# Varying a minibinder against a Haloferax peptide N-acetyltransferase

The target is a peptide N-acetyltransferase from Haloferax, and the starting design is a 70-residue minibinder. Every structure here is computed, so each effect on binding is a prediction rather than a measurement.

Target sequence: MTGDGRDGGDADVTDARVRPARTADVPAVESLQRLVSHPSPDLLDAWPAVGTLLVAVDAADRPVGYLLGVGAHVVELAVSPDYRREGRATALVEAFRDARRSDADAADTADAPLTLLVHPENGGARACYEALGFRRDARVPDAFDGDDGLRLVLD

Starting design: MTAEERKKAIKFYIKSLIKIFDENSGLSIAIKREAKKILAILLDGANLSDADMEKIKESYERIKEAAANQ

Structure prediction before any mutation:
Amino acid sequence: MTGDGRDGGDADVTDARVRPARTADVPAVESLQRLVSHPSPDLLDAWPAVGTLLVAVDAADRPVGYLLGVGAHVVELAVSPDYRREGRATALVEAFRDARRSDADAADTADAPLTLLVHPENGGARACYEALGFRRDARVPDAFDGDDGLRLVLD
Amino acid sequence: MTAEERKKAIKFYIKSLIKIFDENSGLSIAIKREAKKILAILLDGANLSDADMEKIKESYERIKEAAANQ
Repeated sequence: MTGDGRDGGDADVTDARVRPARTADVPAVESLQRLVSHPSPDLLDAWPAVGTLLVAVDAADRPVGYLLGVGAHVVELAVSPDYRREGRATALVEAFRDARRSDADAADTADAPLTLLVHPENGGARACYEALGFRRDARVPDAFDGDDGLRLVLD
Repeated sequence: MTAEERKKAIKFYIKSLIKIFDENSGLSIAIKREAKKILAILLDGANLSDADMEKIKESYERIKEAAANQ
């Protein structure tokens, strides 16, 4: 039990299990998408062609969280309320960063910072992203159906 | 172009690119990579200059042409 339990190689750390999604996961991810206030269901439908879909799974290999990304941009990130505060959002973000580094098709953006947009009034999501290390970069006019968004970045 | 024109163009390209992917499963790896790249730029929320928008337009036209030739 020595001091750096955040390291992915530490056998004493209970890791959230994250993996690439499969087609069979899509119905579960669609249900989780209801947690997102401004979802992109057409991006999810096109995900194998356009982006990256990762799932966090429970002991029965059932999705309890997901990350949908395009390039270095995190389009959606959600974790079921019953499974929050157990490191799943962190595991999803770190898996996304790792997946981009190993993807030959992403060579131009492999080292680019991760980005996301969050509604300014979504204090819970903002607090979550800030705890993950995301920093505010800019205000984006009309990002959310007439409301501005906040662009956050993670180096 | 004006800020309002830019915003409308960005929304148009996002929707059009998603539709192209949804309707065209046989796009080449190179075209898919180009489309994903500009889709990420459009979704990202960073400020886009007129030169950026022109590059996006050129990429979009190549992608649309490739899809039409499937």

The binder meets the target with two helices. On the first, Ile18 rests against the target's Asp42 and Leu43, Phe21 covers target Ala49 and Val50, and Lys7 forms a salt bridge with target Asp142.

On the second helix, Lys36, Leu39, Ala40 and Leu43 lie across a nonpolar patch formed by the target's Leu43, Val50 and Val70. Salt bridges flank this stretch, joining binder Arg33 to target Asp105 and binder Asp44 to target Arg151. Each round makes a replacement in the best design so far.

Round 1. A46G removes the methyl group from a binder loop alanine that only grazes target Arg151. When it is introduced, the complex with the target is predicted to be about as tight as before. Glycine keeps the same faint contact, suggesting that the methyl contributes little. The starting design stays in place.

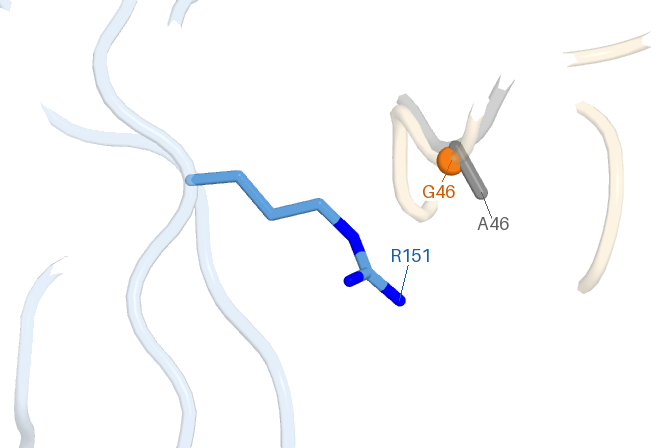
A46G beside target Arg151, with the old side chain in gray, the new residue in orange and the target in blue. Each close-up shows one of several predicted models, with close polar atoms joined by dashes; a bond that most other predictions lack is treated as absent in the text.

Round 2. I18F puts an aromatic ring on the first helix, where isoleucine sits against target Asp42 and Leu43. In comparison to the best design so far, the binder carrying I18F shows a large loss of predicted affinity. The variant cannot be placed reliably on the target, so its contacts are unknown. The ring may simply be too bulky for this site, and the binder keeps Ile18.

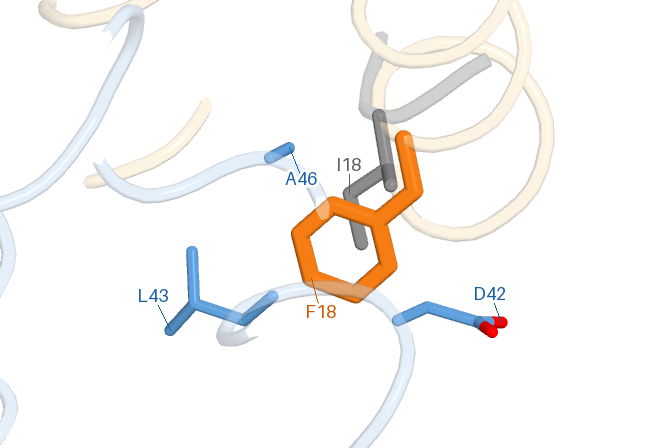
I18F with target Asp42, Leu43 and Ala46.

Round 3. L39M swaps a branched side chain for a longer, flexible one on the second helix, where leucine touches target Val50 and Val70. Against the target, the L39M form is expected to perform worse than the best design so far. Methionine keeps the contact with Val70 but loses Val50, and new packing between binder Leu43 and target His73 does not make up for it. Leucine's forked shape probably spans the two valines better, and it stays.

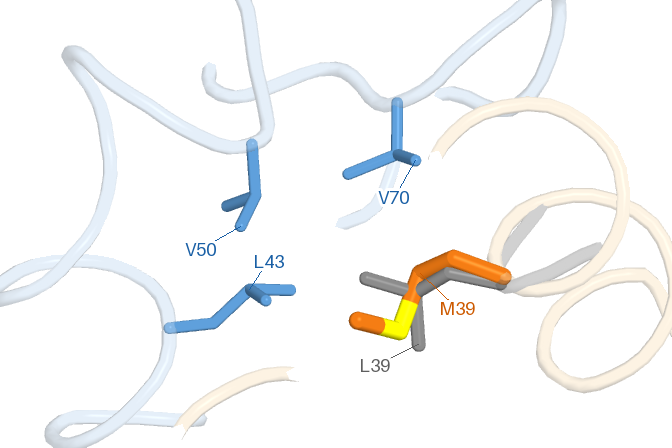
L39M with target Leu43, Val50 and Val70.

Round 4. K37L replaces a second-helix lysine that has no lasting contact with the target. Once it is made, the binder is predicted to grip the target about as tightly as the best design so far does. Leucine brushes target Asp108 and Thr109, while binder Leu43 gains contact with target His73. A glancing approach to polar residues likely offers a nonpolar side chain little, and the replacement is dropped.

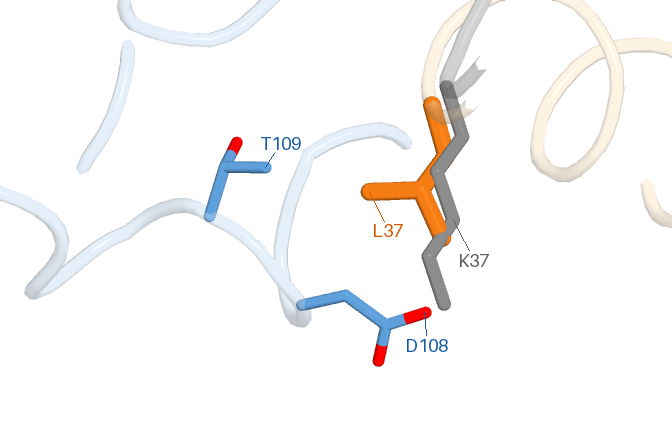
K37L with target Asp108 and Thr109.

Round 5. F21W enlarges the first-helix ring that covers target Ala49 and Val50. When it is introduced, the modelled complex is weaker. Tryptophan still touches both residues and even adds a hydrogen bond to the backbone of Ala49, so the contacts alone do not explain the loss. The larger ring may fit awkwardly against the target helix, and the replacement is not kept.

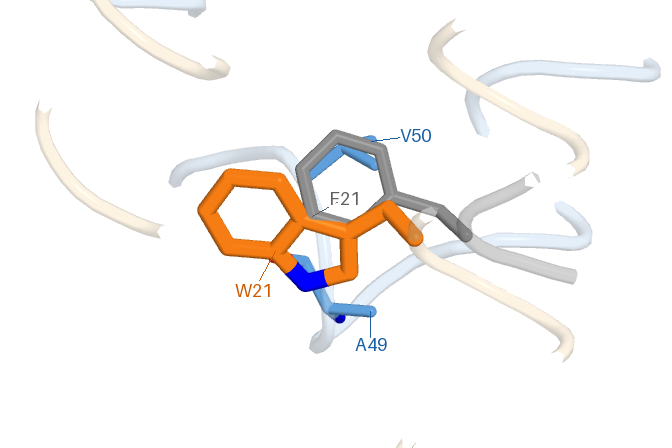
F21W with target Ala49 and Val50.

Round 6. D22K reverses the charge of a first-helix aspartate that makes no consistent contact with the target. In comparison to the best design so far, the binder carrying D22K shows a gain in predicted affinity. Lysine forms salt bridges with target Asp42 and Asp45 and lies against target Asp45 and Ala46. The aspartate was probably repelled by this acidic helix, so the gain could reflect relief of that repulsion, the new contacts, or both. D22K is carried forward.

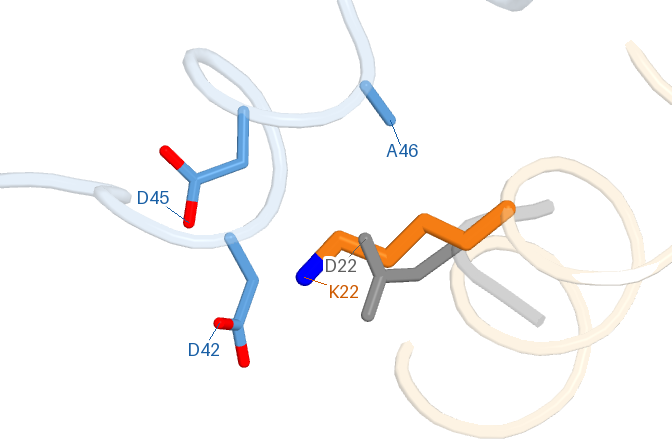
D22K with target Asp42, Asp45 and Ala46.

Round 7. A46G is now tried in the binder carrying Lys22, where the loop alanine still just reaches target Arg151. Against the target, this form is predicted to perform on a par with the best design so far. Glycine again makes only a marginal contact, and any added loop flexibility seems to matter little. Alanine is retained.

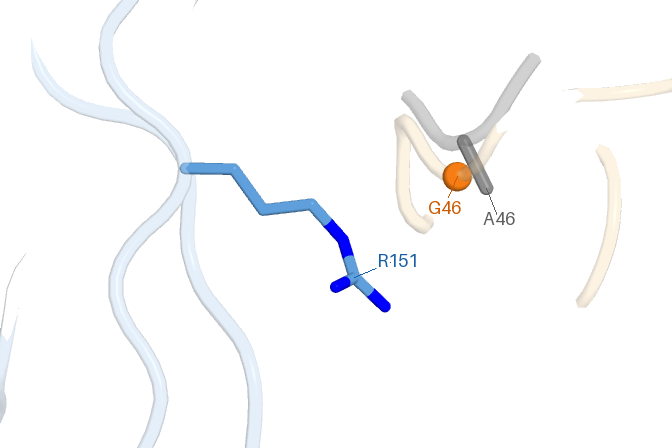
A46G in the Lys22 design, with target Arg151.

Round 8. I29T places a smaller, polar side chain on the second helix, where isoleucine skims target Asp105. Once it is made, the binder is expected to hold the target about as firmly as the best design so far does. Threonine also only skims the aspartate, so its hydroxyl apparently finds no useful partner there. The replacement is set aside.

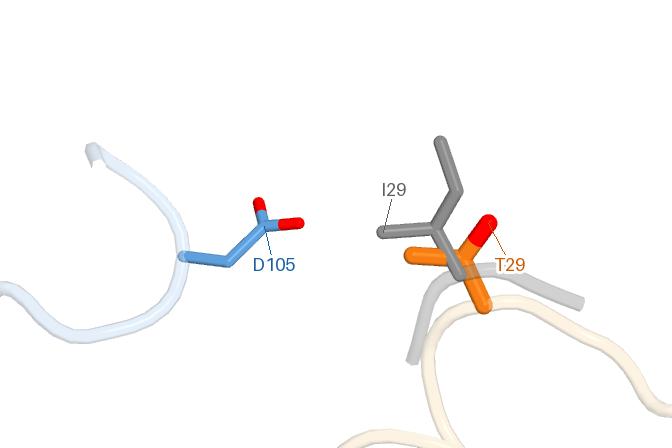
I29T with target Asp105.

Round 9. K22N substitutes a neutral amide for the binder lysine that pairs with target Asp42 and Asp45 and touches target Ala46. When it is introduced, the computed strength of the complex is essentially unchanged. Asparagine hydrogen bonds to the backbone of target Asp42 and Ala46 and still rests on the latter, while binder Leu43 loses contact with target Leu43. Because a neutral residue does about as well without salt bridges, the gain from D22K may owe much to removing the negative charge. The binder keeps Lys22.

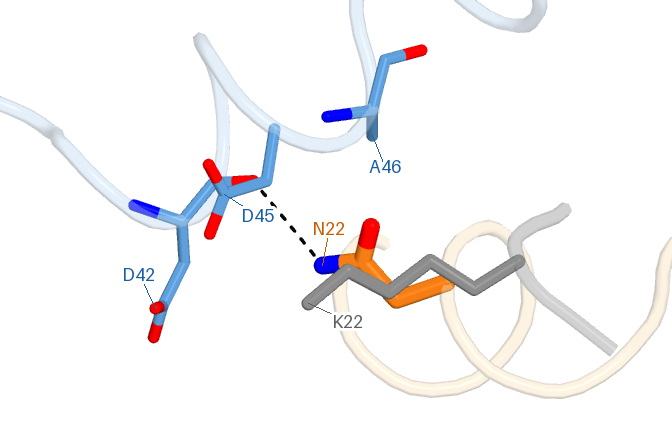
K22N with target Asp42, Asp45 and Ala46.

Round 10. A46I adds bulk to the binder loop, where alanine lightly touches target Arg151. In comparison to the best design so far, the binder carrying A46I shows no appreciable change in predicted affinity. Isoleucine does settle against the arginine, but this contact is probably too peripheral to matter. Glycine, alanine and isoleucine all fare alike here, and alanine stays.

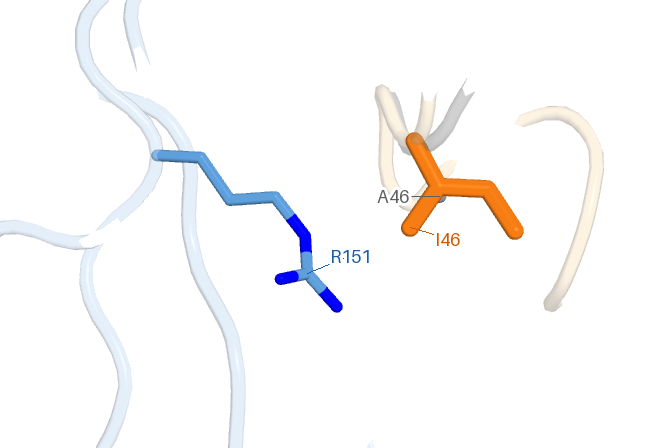
A46I with target Arg151.

Round 11. L43Q puts a polar side chain in place of binder Leu43, which nestles against target Leu43 and Val70 and makes a backbone hydrogen bond to target His73. Against the target, the L43Q form is predicted to perform far worse than the best design so far. Glutamine preserves the hydrogen bond but loses both nonpolar contacts. This points to hydrophobic packing as the leucine's main contribution, which an amide is poorly suited to supply. Leucine is kept.

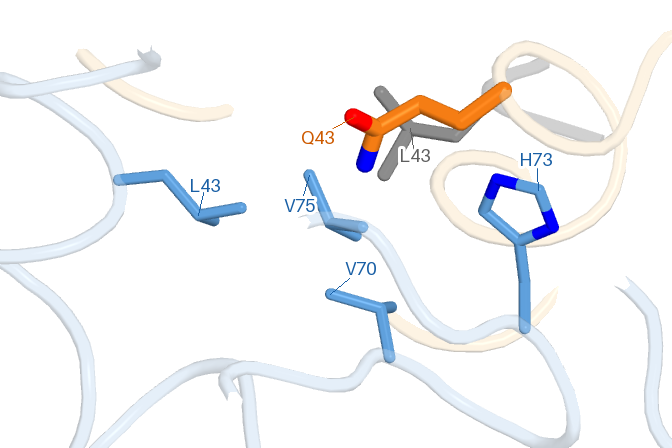
L43Q with target Leu43, Val70, His73 and Val75.

Round 12. I29V trims a carbon from the binder isoleucine at the fringe of target Asp105. Once it is made, the binder's modelled grip is about as tight as that of the best design so far. Valine has no persistent contact with the target, which suggests, as threonine did, that this position adds little to the interface. Isoleucine remains.

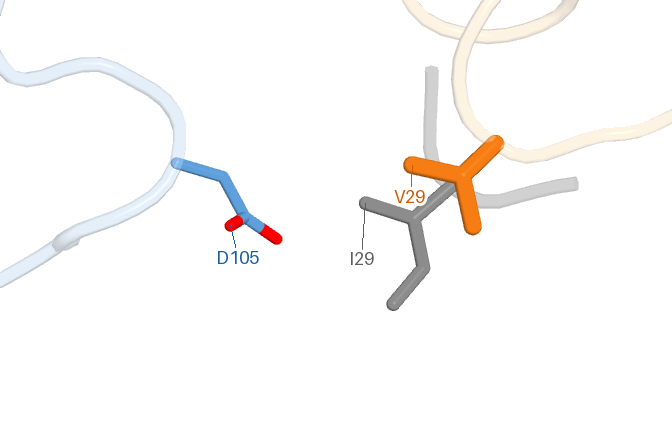
I29V with target Asp105.

Round 13. D44F puts an aromatic ring near the end of the second helix, where aspartate makes a salt bridge and a backbone hydrogen bond with target Arg151. When it is introduced, the complex is predicted to be much weaker. Phenylalanine keeps that hydrogen bond and leans on target His73, but the salt bridge is gone, and binder Leu43 loses its backbone hydrogen bond to His73. The lost charge and a disturbed neighbour probably both contribute, and the replacement is rejected.

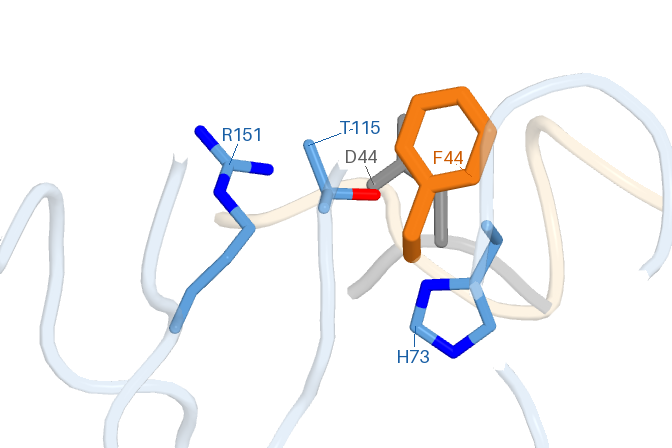
D44F with target His73, Thr115 and Arg151.

Round 14. D44L exchanges the same binder aspartate, the partner of target Arg151, for an aliphatic side chain. In comparison to the best design so far, the binder carrying D44L shows a loss of computed affinity, though a smaller one than with phenylalanine. Leucine contacts target His73 and Thr115 but gives up both links to Arg151. Both replacements at this position remove the salt bridge, so nonpolar packing appears to be a poor substitute for it. The binder keeps Asp44.

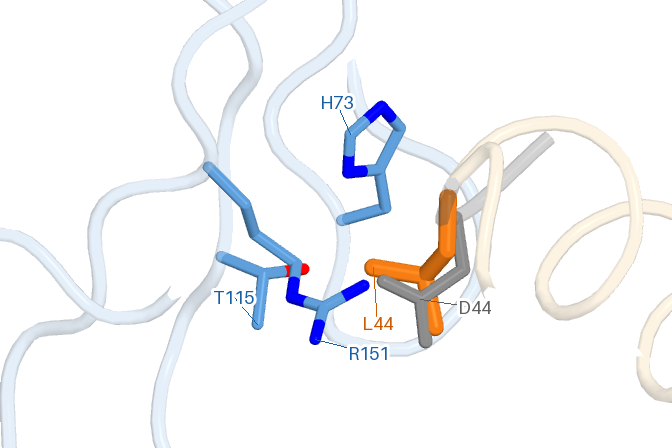
D44L with target His73, Thr115 and Arg151.

Round 15. L39D introduces a negative charge where the binder's leucine spans target Val50 and Val70. Against the target, the L39D form is expected to perform far worse than the best design so far. No dependable bound arrangement emerges, so there are no new contacts to interpret. Burying a carboxylate against valines would strip away its water without offering a polar partner, which is the likely cost. Leucine stays.

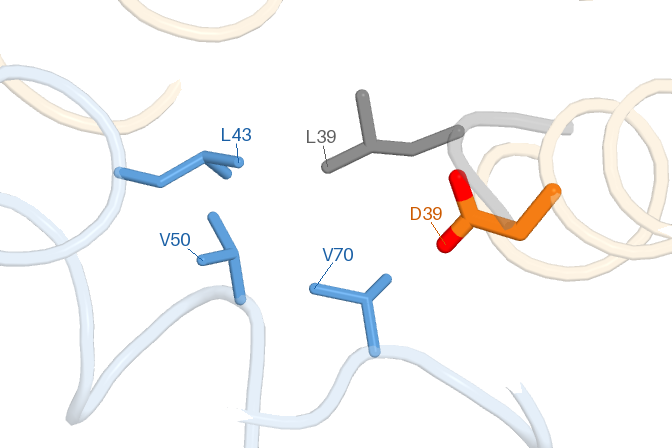
L39D laid onto the earlier design's pose, with target Leu43, Val50 and Val70.

Round 16. F21L puts a smaller nonpolar side chain in place of the first-helix ring over target Ala49 and Val50. Once it is made, the binder is predicted to grip the target more tightly than the best design so far does. Leucine touches only Val50, so added contact cannot explain the gain. Since tryptophan does worse and leucine better, a plausible reading is that a compact side chain lets the helices sit together more comfortably. F21L is carried forward.

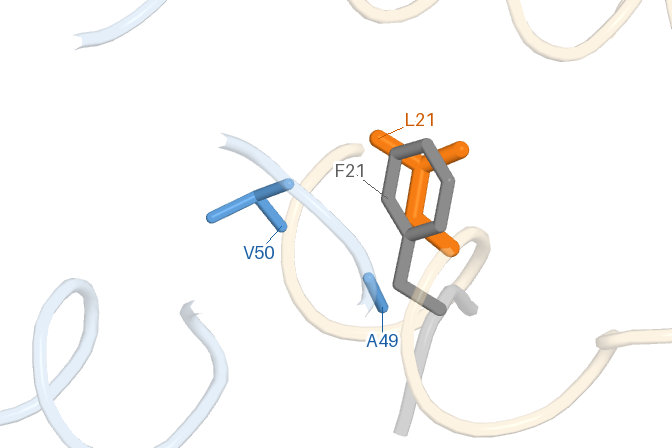
F21L with target Ala49 and Val50.

The best design overall carries F21L/D22K. It is predicted to bind far better than the starting design, and its interface is modelled with confidence.

Final design: MTAEERKKAIKFYIKSLIKILKENSGLSIAIKREAKKILAILLDGANLSDADMEKIKESYERIKEAAANQ

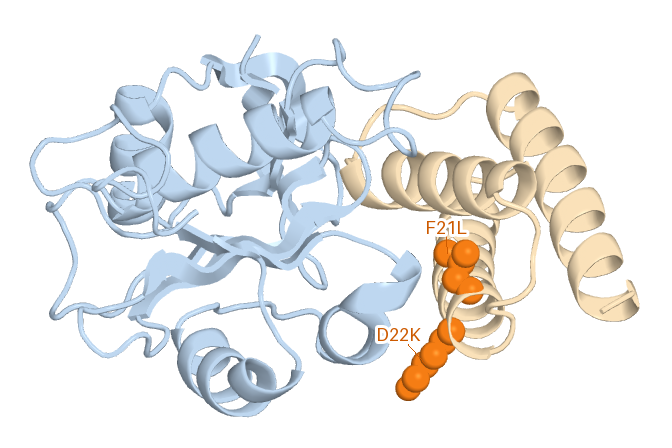
The whole final complex, with the target in pale blue, the binder in pale orange and the F21L/D22K side chains as orange spheres.

The predictions favor a binder that covers the target's Leu43, Val50 and Val70 with branched, medium-sized nonpolar side chains: isoleucine at binder position 18 and leucine at 21, 39 and 43. They disfavor aromatic bulk at 18 and 21, methionine or aspartate at 39, and glutamine at 43.

Around that core, they favor aspartate over a nonpolar residue at binder position 44, opposite target Arg151, and lysine or asparagine over aspartate at 22, beside target Asp42 and Asp45. Binder Lys7 and Arg33 keep their salt bridges, and Lys36 and Ala40 their packing, though their importance is untested. Binder positions 29, 37 and 46 are indifferent to the replacements tried, so predicted affinity responds mainly to the fit of the core and to compatible charges around it.